# Editing a nanobody against a YdcF family protein

The nanobody covers a patch of the YdcF family protein from Sulfobacillus harzensis where a helix ends beside several strands and loops. This surface offers nonpolar side chains and exposed backbone, with charged residues around its rim.

Target sequence: MDMIVILGGADLRARTDFGAHLFHDNLKALVLISGTPQETSTMTRWLTAHGVPDSRQMREAQSYSTWDNARHVGVLLRTMAADTVAVVTSSWHAPRAHAMFARVLRGNEVRLRFCPVPSRTTPWIALLEVLKTTVWLVHRI

Starting nanobody: DVQLQESGGGLVQAGGSLRLSCAASGSISSFHIIGWWRQAPGKEREFVARIDESGSTKLADSVKGRFTISIDSAENTLALQMNRLKPEDTAVYYCFAALDRLYWGQGTQVTVSS

Backbone model:
């Protein structure tokens, strides 16, 4: 079972468009969208408009942070015993998202690949990502 | 809404066999994935086996060569054939299915005595 996971948040249109592109390269993939109810509703409409059938879409609509995404999607991935997973997020966000997913999926056989969508970054965005990563790591203590 | 009901659990001697069934209210062939998890007393739930919509199967290492997962489209059921059962196979076995979200059965008890 091959899956494409699209994380809600910034660059929602670009992430969704790239996820749709990945789907058209593998029409048997299942597309899992993860985020807030509003984000997942919007991504559903955009995926459908790009020719991703509703029958190929799953929704996880109770995530309000990247850690929520990792935990909730991680439960789904383990439960389904997914074989390969491509995670779509913005390029500036991919390192922090990867760290969180890797922790949740530690010991799982899933082949996890992050697909960064090119996105504009600023020194402030990069600083915030470093700070959020640091807080997340320290809070574990 | 999808409903799943397990059956076929029971008490069996070590080395014996059991066949579990999971009946679905919707067409079982429409699921992306359907399979089995189990939970032994005092332990976390663990994956047992699943079959995807292409017919591809995956089994946990602990049950490979002993358990077989299959779909009977005519009866609209998922089956788990469990052979050469061991006491460590004692658990509640849950059927699950993935469609728009995950669906779970209520579970069936399997007890393997030495």

All structures and binding effects here come from computational predictions of the complex, not from measurements. Each variant makes one edit to the incumbent, the best design so far. Numbering runs sequentially along each chain and follows no antibody scheme.

## F96Y

F96Y, in CDR3, is predicted to impair binding. The phenylalanine rests against target Thr79 and Met80. Tyrosine keeps Thr79 and hydrogen-bonds to its backbone, but both it and binder Leu102 lose Met80. Accommodating the hydroxyl may disturb the surrounding fit.

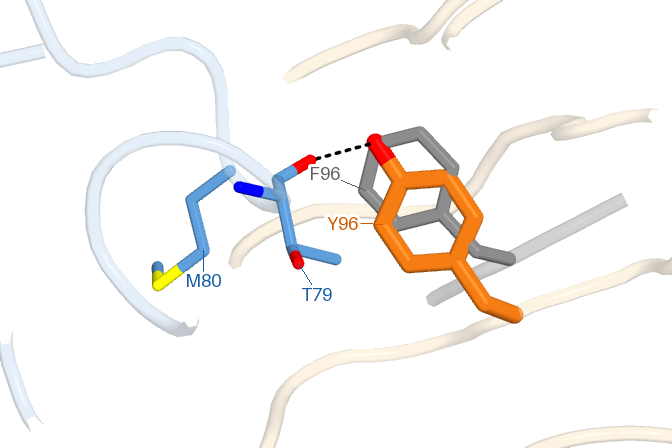
F96Y beside target Thr79 and Met80, with the old side chain gray, the new one orange and target residues blue. The close-ups each come from a single predicted structure, whose polar contacts are dashed; only those that persist from model to model count as bonds in the text.

## I33L

In CDR1, I33L is predicted to be very harmful. Leucine meets target Met1 and Met80 just as isoleucine does, while binder Arg50 loses its hydrogen bond to the target Ala81 backbone. Different branching may shift the neighbors, though the contacts hardly explain so large an effect.

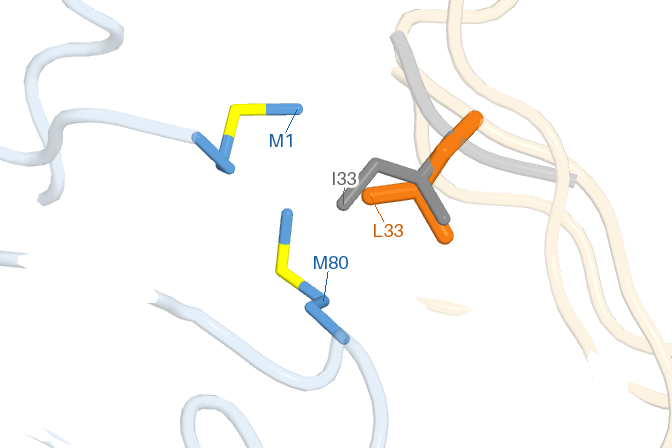
I33L with target Met1 and Met80.

## D52N

The CDR2 edit D52N is predicted to improve binding, and this variant becomes the incumbent. Aspartate only grazes target Met1, and asparagine only grazes Asp2. The larger change is at binder His32, which trades hydrogen bonds with target Ser55 and Arg56 for bonds to the Asp2 and Lys28 backbones and contact with Ala29. Binder Ile33 also leaves target Met1. Removing a negative charge near Asp2 plausibly lets CDR1 settle there.

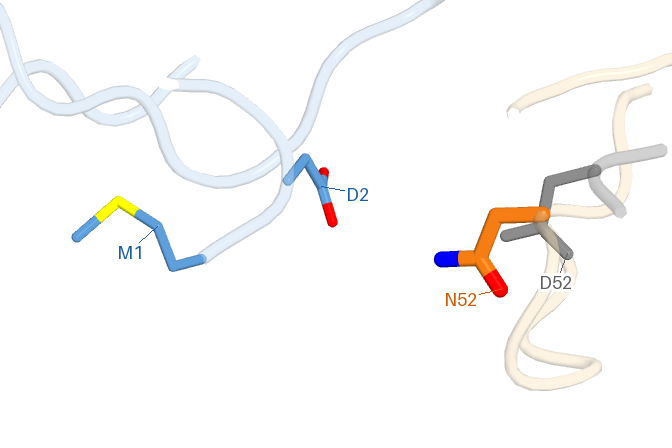
D52N near target Met1 and Asp2.

## F96I

F96I is predicted to be harmless but no better, so it is not kept. The smaller side chain gives up the ring's packing against target Thr79 and Met80, merely brushing Thr79, and binder His32 and Leu99 lose some contacts too. This suggests that tyrosine's earlier penalty involves more than position 96 losing Met80, although the backgrounds differ.

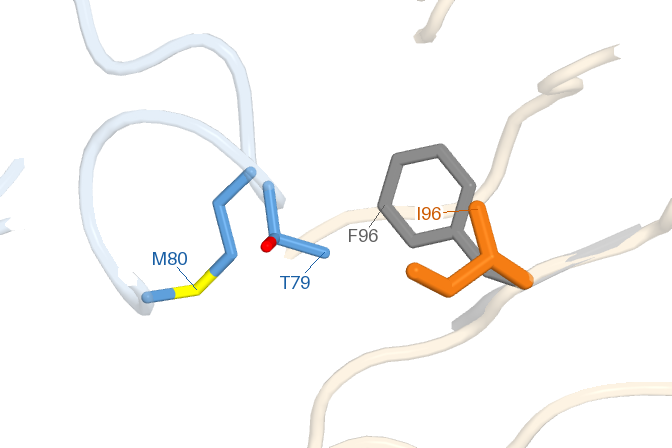
F96I with target Thr79 and Met80.

## R101W

Binding is predicted to be severely impaired by R101W in CDR3. Arginine skims target Met58, whereas tryptophan lies against Arg59, Glu60 and Leu76. Meanwhile binder His32 abandons target Asp2, Lys28 and Ala29 and returns to Ser55. The added packing may come at the expense of CDR1's placement.

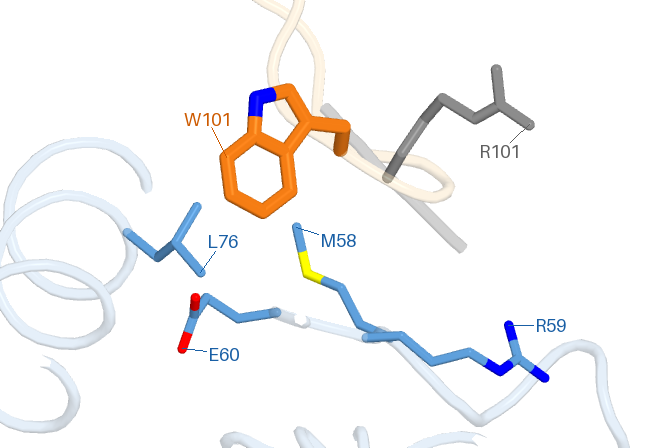
R101W among target Met58, Arg59, Glu60 and Leu76.

## L99I

L99I, also in CDR3, is predicted to be harmful. Leucine sits against target Ser55, while isoleucine makes only glancing contact with Leu30, Ser55, Gln57 and Met58. Binder Leu102 gains target Met58, but branching closer to the backbone appears to fit position 99 less well.

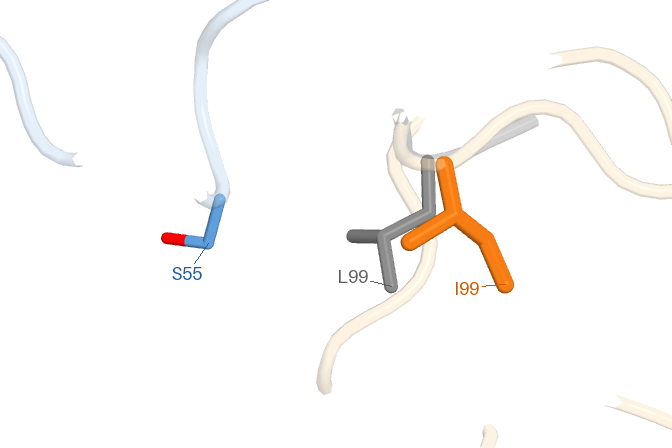
L99I beside target Ser55.

## S54G

The CDR2 edit S54G is predicted to be neutral, leaving the incumbent in place. Serine and glycine both lie at the edge of contact with target Lys28, so the hydroxyl probably contributes little.

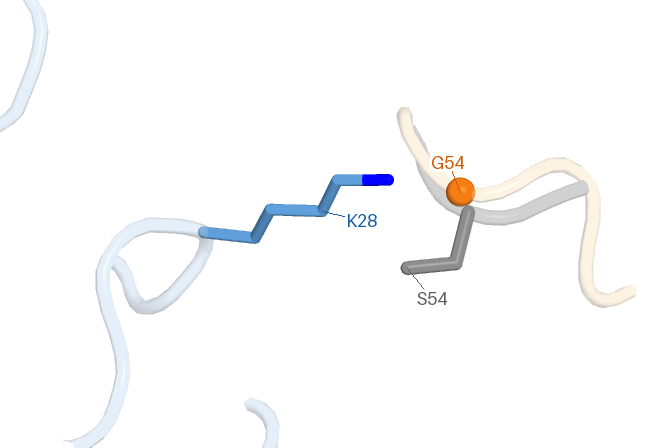
S54G near target Lys28.

## L99W

L99W is predicted to impair binding. Tryptophan retains leucine's contact with target Ser55 and finds no new partner for its large ring. The contacts leave the decline unexplained.

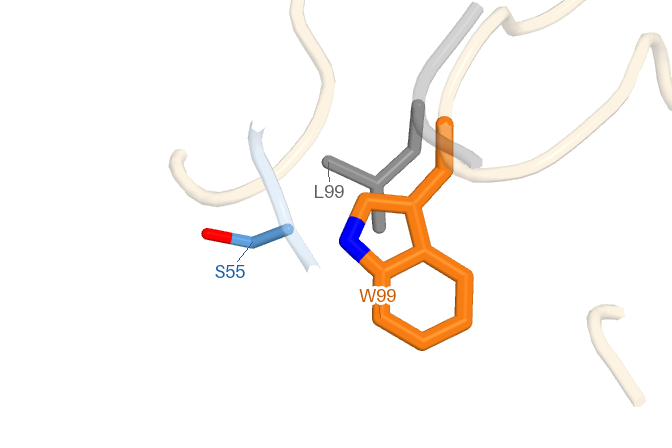
L99W beside target Ser55.

## D100V

In CDR3, D100V is predicted to be harmless, with no gain to carry forward. Aspartate lies loosely along target Asp54, Gln57, Met58 and Arg59. Valine settles against target Ser55 as binder Leu99 lets go of it, so one contact seems simply to replace another.

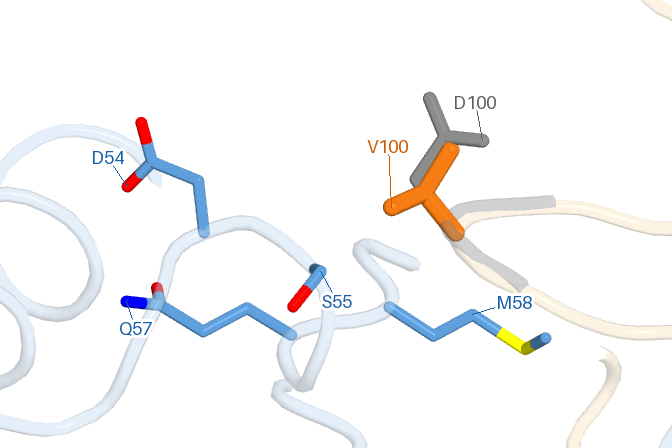
D100V with target Asp54, Ser55, Gln57 and Met58.

## R50H

R50H, in CDR2, is predicted to impair binding sharply. Arginine donates a hydrogen bond to the target Ala81 backbone, while the shorter histidine scarcely reaches Met80 or Ala81. Binder His32 again retreats to target Ser55, and a new backbone hydrogen bond between binder Asp100 and target Arg59 does not compensate. Arginine's length and charge likely suit the free carbonyls at this helix end.

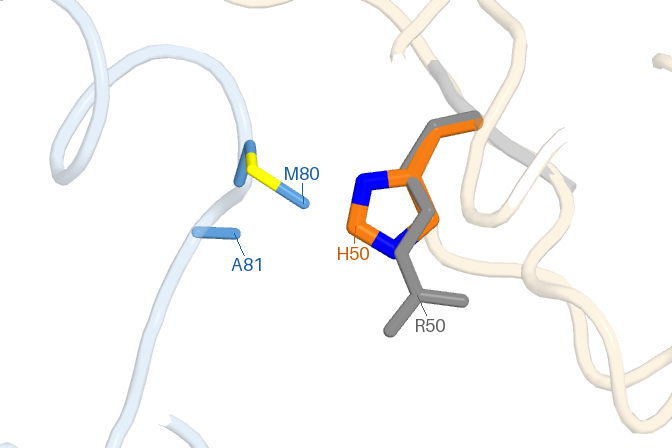
R50H near target Met80 and Ala81, with the old binder laid onto the new pose.

## A98V

The small CDR3 edit A98V is predicted to be highly harmful. Alanine contacts target Met80, and valine adds Met58, but binder His32 loses target Asp2, Lys28 and Ala29 in favor of Ser55. The extra bulk may push a close-fitting interface out of position.

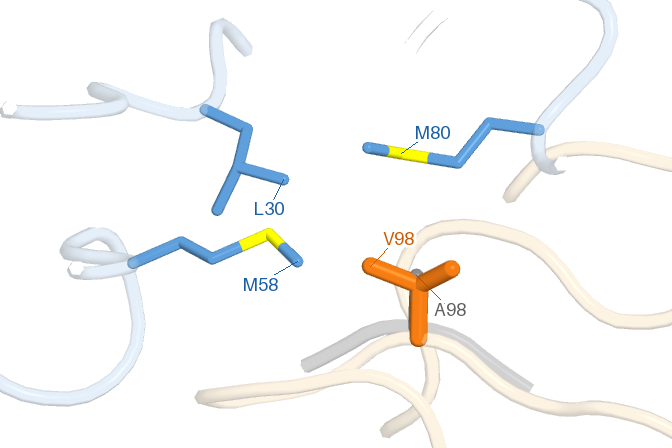
A98V among target Leu30, Met58 and Met80.

## S54D

S54D is predicted to impair binding greatly. Serine's faint contact with target Lys28 disappears, and aspartate finds no stable partner. Binder His32 slips back to target Ser55, while binder Ile33 and Trp37 pick up target Met1 and Arg78, respectively. Since glycine is tolerated, the likely problem is the added carboxylate, in the same loop where D52N removes one.

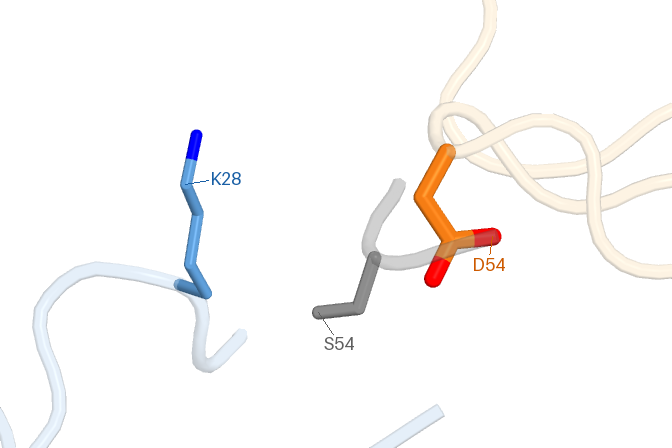
S54D near target Lys28.

## A98W

A98W is predicted to be severely harmful. Alanine fits against target Met80, but the tryptophan variant cannot be placed reliably on the target, so its contacts are unknown. Together with A98V, this suggests there is little room here.

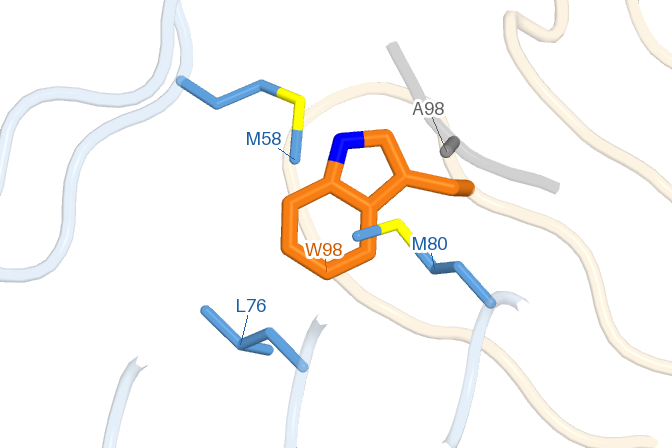
A98W with target Met58, Leu76 and Met80.

## R101Y

R101Y is predicted to be harmful. Tyrosine, like arginine, only skims target Met58, so the contacts offer no explanation. Both aromatic replacements remove a positive charge, which may matter even without a direct partner.

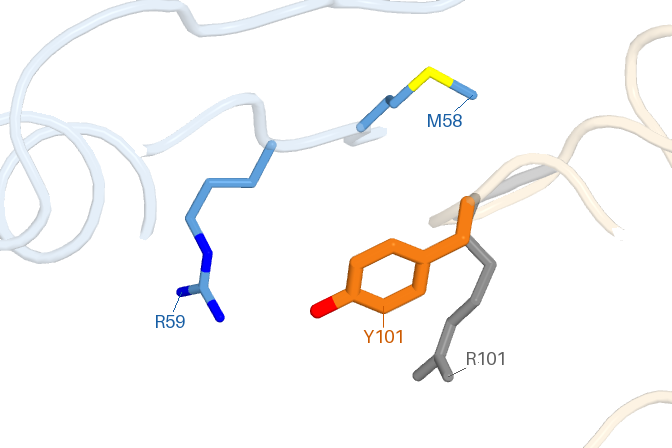
R101Y near target Met58 and Arg59.

## I33K

I33K is predicted to be helpful, making this variant the incumbent. Lysine preserves isoleucine's contact with target Met80 and adds a salt bridge to Asp2. Binder His32 gains a further hydrogen bond to Asp2, and binder Lys58 gains one to the target Ala82 backbone, although binder Phe96 loses target Thr79. Lysine seems to suit this boundary because its hydrocarbon stem can lie against methionine while its charged tip reaches the acid.

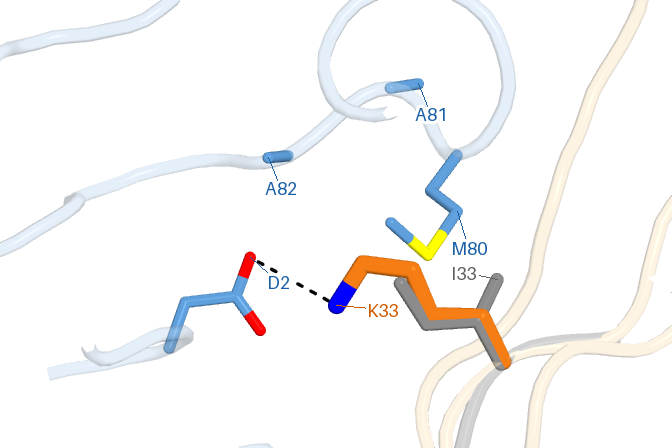
I33K with target Asp2, Met80, Ala81 and Ala82.

## I33K/D52N and what the target wants

The best design overall is I33K/D52N, which has a confidently modelled interface and is predicted to bind better than the starting nanobody.

Final sequence: DVQLQESGGGLVQAGGSLRLSCAASGSISSFHKIGWWRQAPGKEREFVARINESGSTKLADSVKGRFTISIDSAENTLALQMNRLKPEDTAVYYCFAALDRLYWGQGTQVTVSS

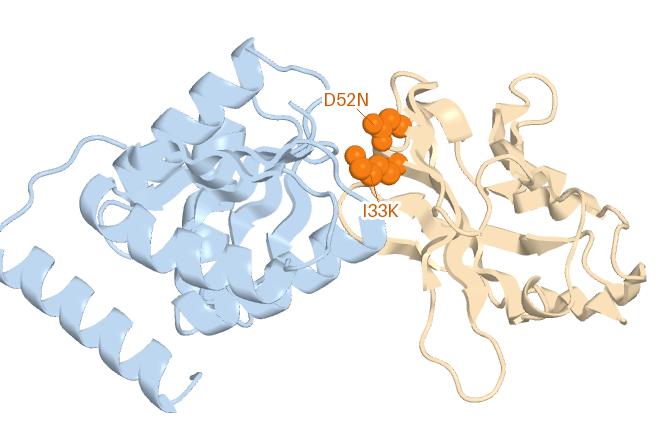
The final complex, with the target pale blue, the binder pale orange and the I33K/D52N side chains as orange spheres.

The predictions favor a nonpolar cover over target Leu76, Thr79, Met80 and Ala81. Binder Phe96, Ala98 and Leu102 supply it, together with framework residues Trp37, Phe47 and Trp104. Position 98 does best small, position 96 tolerates isoleucine but not tyrosine, and position 99 prefers leucine beside target Ser55.

Around that core, they favor binder Arg50 reaching the backbone of target Met80 and Ala81, binder Lys33 pairing with target Asp2, and binder His32 bonding to target Asp2 and Lys28. Binder Glu53 keeps a salt bridge to target Arg56, but its neighbors at 52 and 54 do best uncharged. The predictions argue against acids at those two positions, aromatics at 101, leucine at 33, and extra packing that draws His32 away from its partners.